# Reading a nanobody interface, side chain by side chain

The starting design is a 114-residue nanobody that lies across a largely helical face of its target, 6-carboxy-5,6,7,8-tetrahydropterin synthase from Desulfoplanes formicivorans. All structures and binding effects here are computed, and none is measured.

Target: MTRNGRWRLRVRTDFSAAHQLRHYQGKCEALHGHNFSVEAEVAGDQLDAKVGYLMDFKDLKNRLNQVVDTLDHTCLNDLPGFSTCNPTSEELARYIFEALDALLQDSPVRLCWTMVAEKDSSMAFYERCDHASQDDCRRGIS

Starting nanobody: QVQLQESGGGLVQAGGSLRLSCAASGSLSPFSRMGWYRQAPGKQREFVAISFEVLTVYAGSVKGRFTISRDNAKNTVYLQMNSLEPEDTAVYYCNVADYDDDYWGQGTQVTVSA

The two are predicted to dock like this:
Amino acid sequence: MTRNGRWRLRVRTDFSAAHQLRHYQGKCEALHGHNFSVEAEVAGDQLDAKVGYLMDFKDLKNRLNQVVDTLDHTCLNDLPGFSTCNPTSEELARYIFEALDALLQDSPVRLCWTMVAEKDSSMAFYERCDHASQDDCRRGIS
Amino acid sequence: QVQLQESGGGLVQAGGSLRLSCAASGSLSPFSRMGWYRQAPGKQREFVAISFEVLTVYAGSVKGRFTISRDNAKNTVYLQMNSLEPEDTAVYYCNVADYDDDYWGQGTQVTVSA
């Protein structure tokens, strides 16, 4: 009877950019380049009736690439959103989340989280807490 | 605490134009996301347009007719609505998302007569 599970799709990409974490006025002028890994996961419960996918992986990855292309080969510190805060992995994850969520507003899926990593072993995740589901936003998953 | 004040709604004939404004009082971070949603009678609220950083995104039904813009110095977001159709009749709501805060205006009525 109840046949609809929930599906999740995950895509990964990367970009290269310079950043500097501002602490002192006497910062070095040299840019510090990194390759950043990015992941995003979306969810939904309705497959396309003809093809049977939740969303075309090519379409999802293209929308993620639209976001990261605005960051790729730039100095992150010069972007308007980073004029008053440091482009940390945490802030990049939120930046990418908000941009990708906007690009997915007319899609059948909902953005679950984004992830940014400078190294494979250290990942920053961002997810939005829904005020109507405050308990769902608690991090009781351990 | 941020409060939102929409203005610019009203009655207009099909084919006409209106410009909505939404001013935020209080402090917003540089990463605020501003947008417009609308709700017609008996229908669920639907996405219209979002502005975040260098990105603007539109619902398919308004793309090419509506333009979102913002003035960060005034914490104000605008929606220019051209070539209005009777199907655009709805209460239009301003939305501002700023980190874990999600703010909504009271709405402004737009009515498009045939």
């Amino acid at each position: 009877m109840t046949r609809n599970g929930r599906w999740r799709l995950r895509v990964r990409t990367d970009f290269s950019a310079a950043h500097q974490l501002r602490h002192y006025q006497g910062k070095c002028e040299a840019l510090h380049g990194h390759n950043f890994s990015v992941e995003a996961e979306v969810a939904g419960d309705q497959l396309d009736a003809k093809v049977g996918y939740l969303m075309d992986f090519k379409d999802l990855k293209n929308r993620l690439n639209q976001v990261v292309d605005t960051l790729d080969h730039t100095c992150l510190n010069d972007l308007p959103g980073f004029s008053t805060c440091n482009p940390t992995s945490e802030e990049l994850a939120r930046y990418i989340f908000e941009a990708l969520d906007a690009l997915l507003q007319d899609s059948p899926v909902r953005l679950c989280w984004t992830m940014v990593a400078e190294k494979d072993s250290s990942m920053a995740f961002y997810e939005r807490c829904d005020h109507a589901s405050q308990d769902d936003c608690r991090r009781g998953i351990s | 605490q941020v409060q939102l004040q929409e203005s610019g709604g009203g009655l207009v004939q099909a084919g006409g134009s209106l410009r909505l404004s939404c001013a935020a009082s209080g402090s917003l971070s540089p990463f605020s996301r501003m947008g417009w949603y609308r709700q017609a009678p008996g229908k669920q609220r639907e996405f219209v347009a979002i502005s975040f950083e260098v990105l603007t995104v539109y619902a398919g039904s308004v793309k090419g007719r509506f333009t979102i813009s913002r003035d960060n110095a005034k914490n104000t977001v605008y929606l220019q609505m051209n070539s209005l159709e009777p199907e655009d009749t709805a209460v239009y709501y301003c939305n501002v998302a700023d980190y874990d805060d999600d703010y909504w205006g009271q709405g402004t009525q737009v009515t498009v007569s045939a």

Numbering runs sequentially along each chain, without an antibody numbering scheme. The nanobody's CDR2 lays F52, L55 and V57 along the target helix that carries Y95, A99, A102 and L103, while framework residues Y37 and F47 meet the target's Q105. In CDR1, F31 reaches the target loop around G81, and R33 forms salt bridges with the target's E98 and D101. In CDR3, Y99 hydrogen-bonds to the target's E91.

Each mutant is compared with the parent sequence, meaning the best design up to that point.

## CDR1 and CDR3

Owing to S32->P in CDR1 and A97->L in CDR3, the complex is predicted to strengthen. Position 32 has no lasting contact with the target before or after, but L97 now reaches the target's R128, whose long side chain offers a partly nonpolar surface. The binder's F31 also rearranges, picking up the target's P80 while losing F82, C85 and a backbone hydrogen bond to R94. The leucine may add useful packing and the proline may stiffen its loop, though their shares cannot be separated. Both enter the parent sequence.

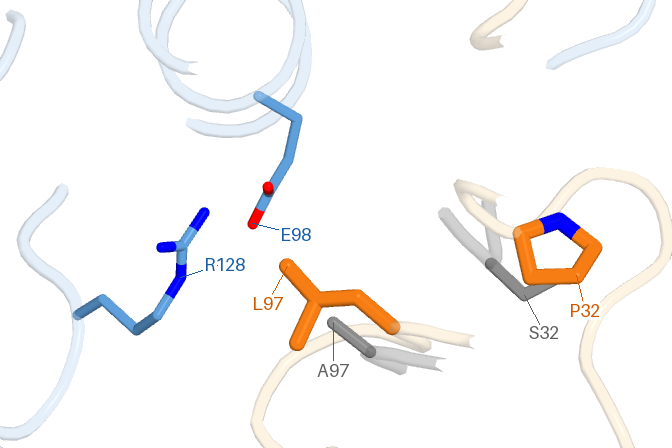
A97->L and S32->P near the target's E98 and R128, with old side chains in gray, new ones in orange and target residues in blue. Only one of the repeated predictions is pictured each time, with dashes for its possible hydrogen bonds; a bond that most other predictions lack is treated as absent in the text.

With Y99->L in CDR3, the modelled complex seems more loosely bound. The tyrosine hydrogen-bonds to the target's E91 and rests against R94, whereas leucine only grazes R94, E98 and Y126. Ring and hydroxyl disappear together, so either could account for the loss. The parent keeps Y99.

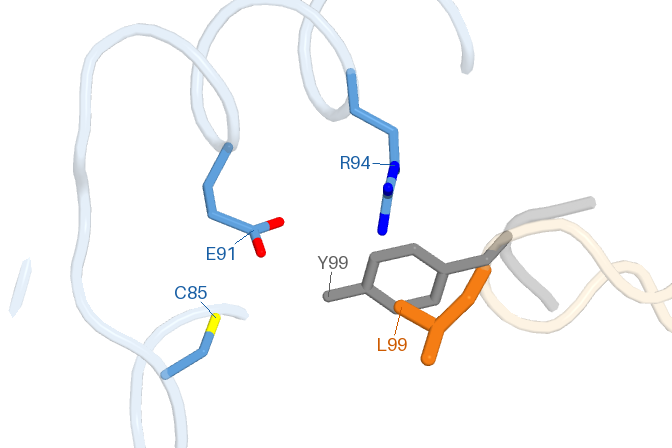
Y99->L with the target's C85, E91 and R94.

The predicted affinity of the CDR1 mutant P30->Q is lower than that of the parent sequence. Proline sits against the target's T84, but glutamine finds no stable partner, and the pose shifts. The binder's L55 and Y99 gain contacts, while F31 leaves the target's P80 and R33 loses both its hydrogen bond and its salt bridge to the target's E98. Proline's rigidity may help hold CDR1 in place, and P30 stays.

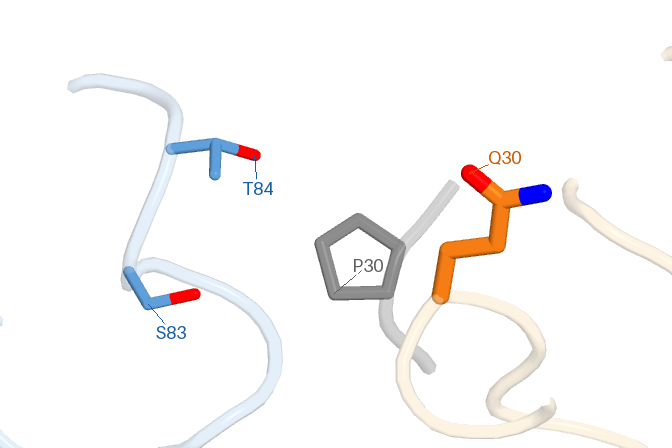
P30->Q beside the target's S83 and T84.

The mutant combining F31->H in CDR1 with Y99->F in CDR3 is expected to bind far less tightly than the parent sequence. Histidine keeps the phenylalanine's contacts with the target's P80 and G81, even adding a hydrogen bond to the P80 backbone. F99 still lies against the target's R94 but cannot hydrogen-bond to E91. One polar contact evidently does not stand in for another, and neither substitution is kept.

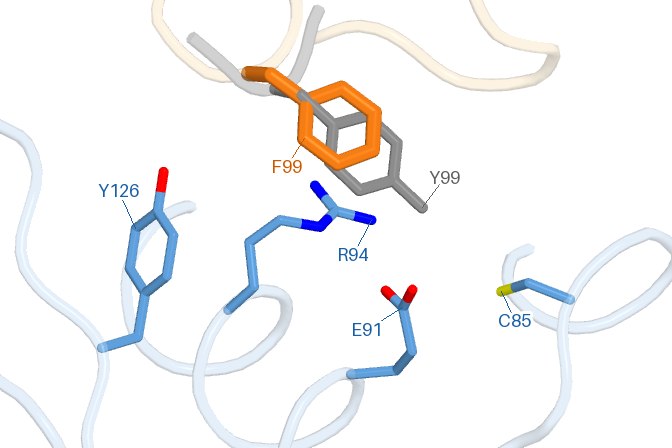
Y99->F, from the double mutant, with the target's C85, E91, R94 and Y126.

In terms of predicted binding, Y99->F alone is a step backward from the parent sequence. The ring stays against the target's R94, and only the hydroxyl and its bond to E91 are gone. That points to the hydrogen bond as worth having. The drop is smaller than in the double mutant, suggesting that F31->H carries a cost too. The parent is unchanged.

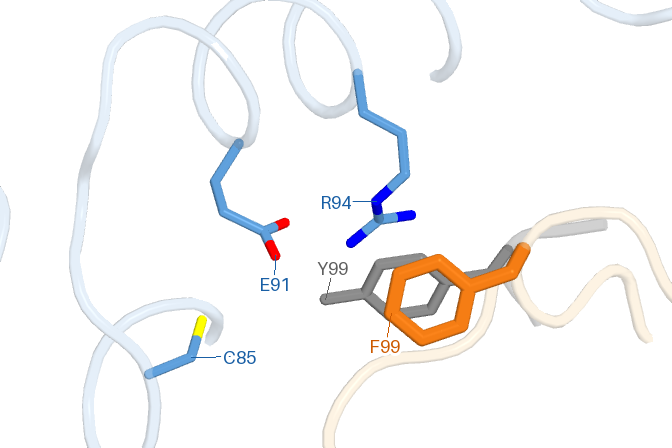
Y99->F with the target's C85, E91 and R94.

## The helical face and the loops around it

Owing to L55->D in CDR2, the complex is predicted to weaken sharply. Leucine covers the target's A99, and with aspartate the nanobody can no longer be placed reliably. There are no new contacts to read, but a likely cause is the cost of stripping water from a charged group on a nonpolar surface. L55 stays.

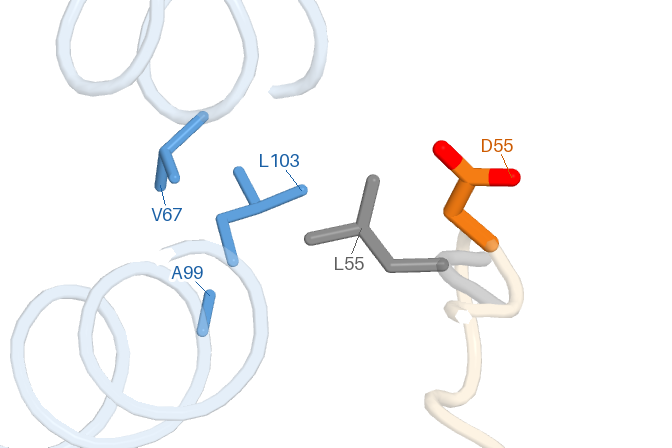
L55->D, laid onto the parent's pose, with the target's V67, A99 and L103.

With E53->A in CDR2, the modelled complex seems more tightly bound. Glutamate hydrogen-bonds to the backbone of the target's G81 and touches Y95, and alanine keeps only the Y95 contact. CDR1, however, settles in: P30 meets the target's G81, and F31 regains F82 and its backbone hydrogen bond to R94. The long, charged glutamate may have been crowding this corner at a cost its hydrogen bond did not repay. A53 joins the parent sequence.

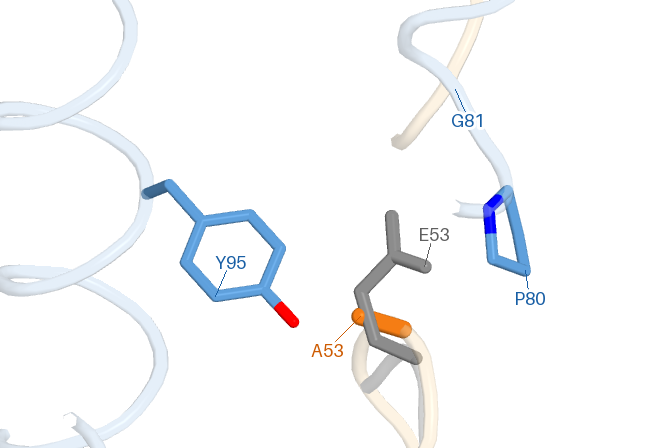
E53->A with the target's P80, G81 and Y95.

For L55->I in CDR2 together with Y99->W in CDR3, computed affinity is lower than for the parent sequence. Isoleucine touches the target's L103 in place of A99. Tryptophan lies against the target's R94 and Y126 but gives up E91, and the binder's R33 loses its hydrogen bond to the target's E98 backbone. The missing E91 bond fits the earlier results at position 99, although the isoleucine may also contribute. Both are dropped.

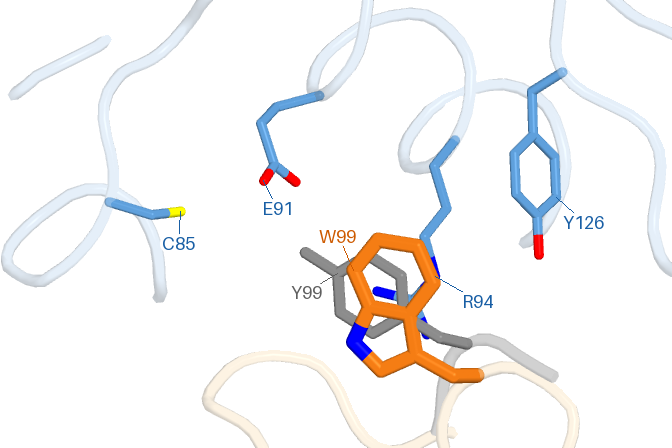
Y99->W with the target's C85, E91, R94 and Y126.

The mutant carrying F31->W in CDR1 and D98->Y in CDR3 is predicted to bind less tightly than the parent sequence. F31 nestles among the target's G81, F82 and Y95 and makes a backbone hydrogen bond to R94, while tryptophan touches only P80. The binder's D98 just brushes the target's R94, and tyrosine there makes no consistent contact. A new backbone hydrogen bond from the binder's D100 to the target's H131 does not compensate. The larger ring may fit poorly at 31, though this pair cannot establish that. Neither is retained.

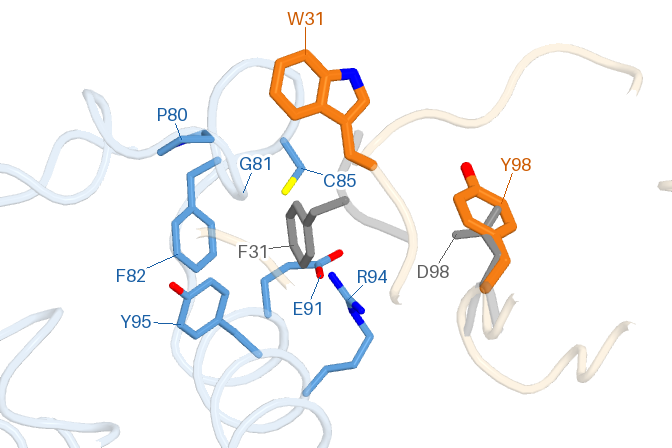
F31->W and D98->Y with the target's P80, G81, F82, R94 and Y95.

For modelled binding, L55->W in CDR2 is a setback relative to the parent sequence. Where leucine touches the target's A99, tryptophan spreads across Q66, V67, T70, A99 and L103. The binder's D100 also gains a hydrogen bond to the target's C129 backbone, but V54 loses the target's T70. Touching more residues need not mean fitting better, and the bulky ring may displace its neighbor. The parent keeps leucine.

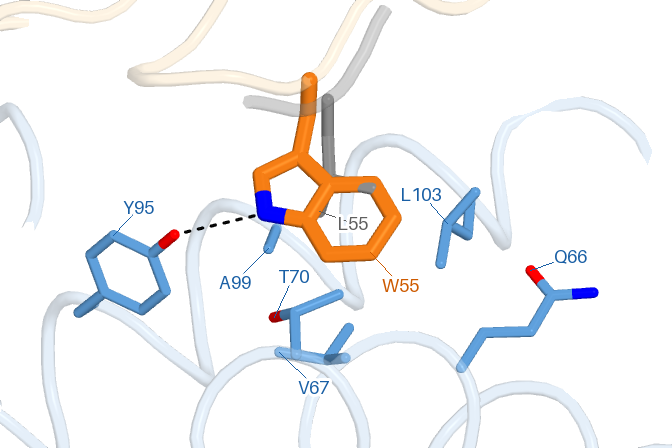
L55->W among the target's Q66, V67, T70, A99 and L103.

Owing to V57->R in CDR2, the computed complex weakens greatly. Valine sits on the target's A102 and L103, and the arginine mutant has no dependable docking position. As at position 55, a charged side chain seems ill suited to this greasy stretch of helix, and arginine's length may add to the trouble. V57 remains.

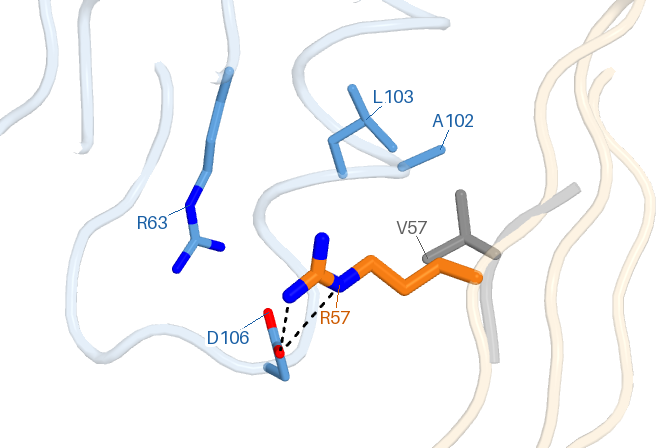
V57->R near the target's R63, A102, L103 and D106.

With I50->V and F52->E, both in CDR2, the predicted complex seems far more loosely bound. In the parent, I50 meets the target's A102 and Q105, and F52 covers Y95, E98 and A99. The mutant's placement is too uncertain to assign contacts. A glutamate beside the target's E98 could be repelled, and valine offers less surface than isoleucine, but neither effect is isolated. Both substitutions are discarded.

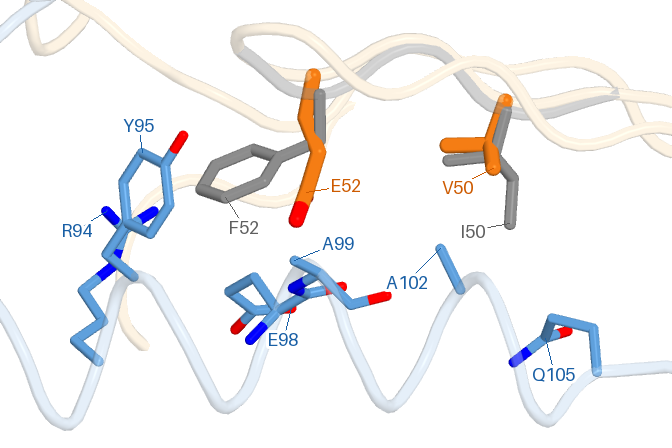
F52->E and I50->V, laid onto the parent's pose, with the target's Y95, E98, A99, A102 and Q105.

## CDR3 and the strand at the target's Y126

The CDR3 mutant with L97->I and D100->F has a higher predicted affinity than the parent sequence. Isoleucine keeps the leucine's contact with the target's R128. Aspartate at 100 only skims the target's Y126 and C129, whereas phenylalanine settles against Y126, and the binder's Y99 gains a backbone hydrogen bond to that same residue. Aromatic packing that draws CDR3 toward the strand is a plausible explanation, though the isoleucine may help as well. Both are carried forward.

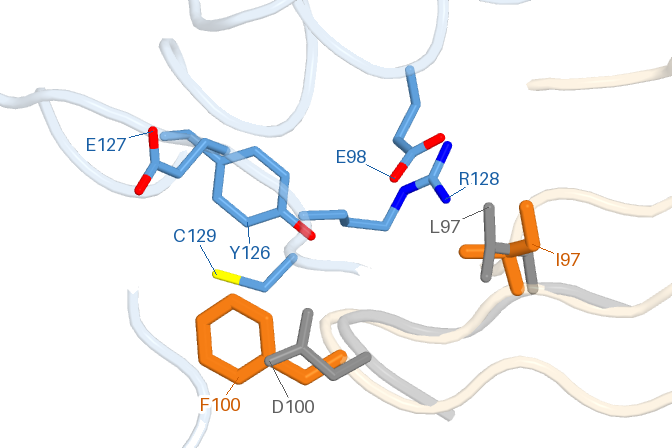
L97->I and D100->F with the target's Y126, R128 and C129.

On this new background, the Y99->F mutant is expected to bind less tightly than the parent sequence. Phenylalanine touches the target's C85 and R94 but loses both the hydrogen bond to E91 and the backbone bond to Y126. The binder's P30 and R33 gain contacts, while F31 loses the target's F82 and its backbone bond to R94. The hydroxyl may help position the neighboring loops as well as bonding directly. Y99 stays.

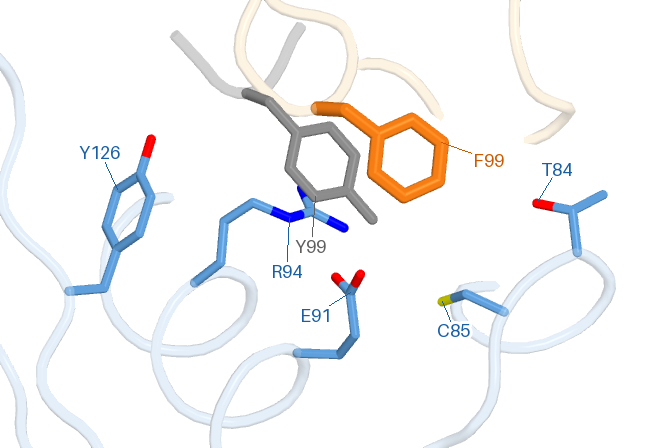
Y99->F with the target's C85, E91, R94 and Y126.

## CDR2 around the target's Y95

In predicted binding, F52->I in CDR2 with I97->W in CDR3 is a step down from the parent sequence. Position 52 still touches the target's Y95, E98 and A99, and position 97 still touches R128. The contacts do not explain the loss, which may lie in finer details of shape. Neither substitution is kept.

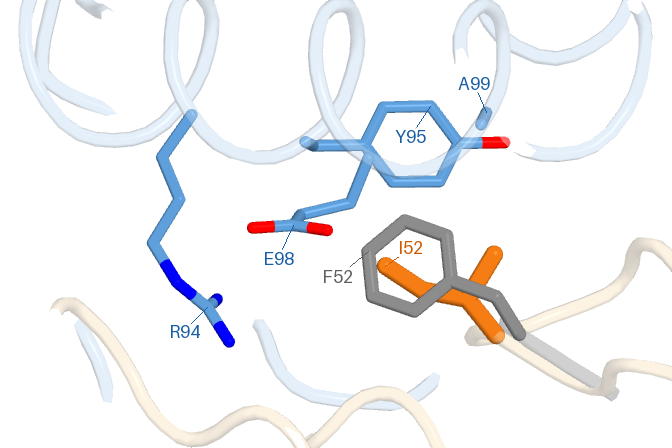
F52->I with the target's R94, Y95, E98 and A99.

Owing to F52->S and I97->V, the complex is predicted to weaken. Valine keeps the contact with the target's R128, but serine loses Y95 and scarcely reaches E98 and A99. The binder's V54 picks up the target's Y95 and P30 picks up T84, while F31 loses F82 and its backbone bond to R94. Serine is probably too small to fill the ring's place, although the valine cannot be cleared. The parent stands.

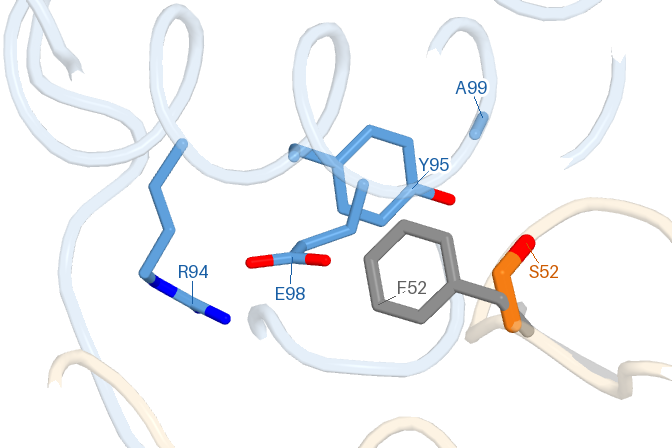
F52->S with the target's R94, Y95, E98 and A99.

With F52->I and the CDR3 substitution F100->L, the modelled complex seems much more loosely bound. I52 again keeps the phenylalanine's partners. L100 holds on to the target's Y126 and adds F97 and a backbone hydrogen bond to E98. CDR1 rearranges, with S29, P30 and F31 making new contacts, but F31 loses its backbone bond to the target's R94, and R33 loses its hydrogen bond and salt bridge to the target's E98. Those losses may outweigh the gains, though they cannot be traced to one substitution. Both phenylalanines remain.

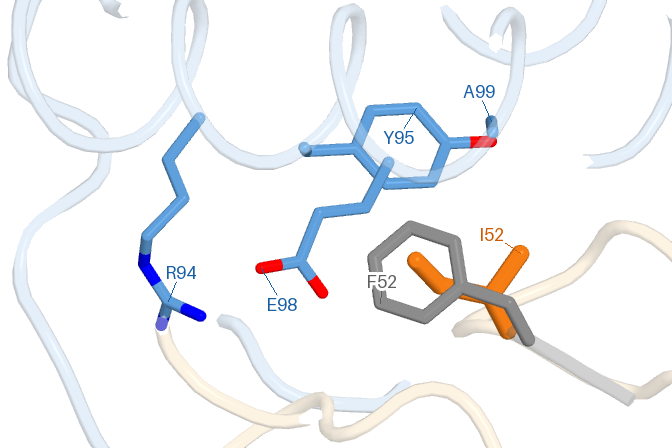
F52->I, from the mutant that also carries F100->L, with the target's Y95, E98 and A99.

The computed affinity of the CDR2 mutant V54->Y is about the same as that of the parent sequence. Valine touches the target's T70, tyrosine reaches P80 instead, and the binder's V57 loses the target's L103. This looks like a roughly even trade at a position with room to spare. The parent keeps V54.

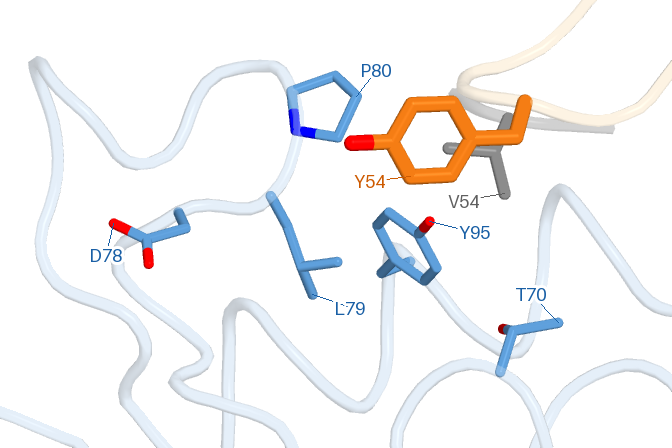
V54->Y with the target's T70, P80 and Y95.

## The whole interface

The best design differs from the start by S32->P, E53->A, A97->I (by way of leucine) and D100->F. It is predicted to bind far better than the starting nanobody, with a confidently modelled interface.

Final nanobody: QVQLQESGGGLVQAGGSLRLSCAASGSLSPFPRMGWYRQAPGKQREFVAISFAVLTVYAGSVKGRFTISRDNAKNTVYLQMNSLEPEDTAVYYCNVIDYFDDYWGQGTQVTVSA

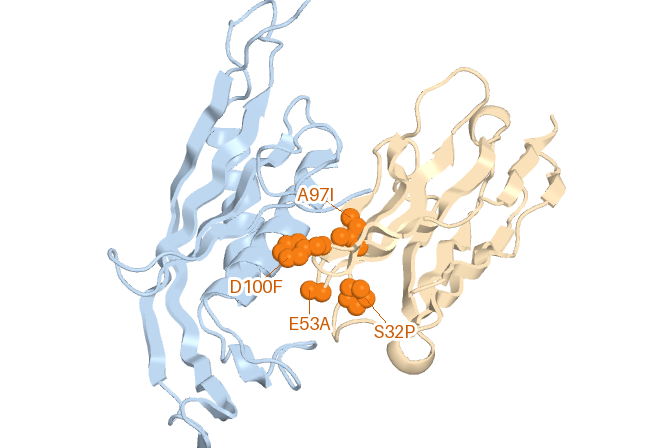
The final complex, with the target in pale blue, the nanobody in pale orange and the side chains that differ from the start as orange spheres.

The predictions favor a well-fitted nonpolar surface along the target helix from Y95 to L103, supplied by the binder's I50, F52, L55 and V57. Leucine is the best of the residues tried at 55. Phenylalanine looks preferable at 52, although it is only ever replaced alongside another substitution. Small alanine beats glutamate at 53, while 54 accepts valine or tyrosine.

Around that core, the favored design has proline at 30 and phenylalanine at 31 against the target's G81 loop, with proline at 32 behind them. R33 pairs with the target's E98 and D101, and the framework's Y37 and F47 meet its Q105. CDR3 does best with tyrosine at 99, whose hydroxyl reaches the target's E91, flanked by an aliphatic side chain at 97 against the target's R128 and an aromatic one at 100 against its Y126.

The predictions argue against charge on the nonpolar helix face, excess bulk at 55 and losing the hydroxyl at 99. They also disfavor new contacts that come at the expense of the ties from R33 to the target's E98 or from F31 to the target's R94.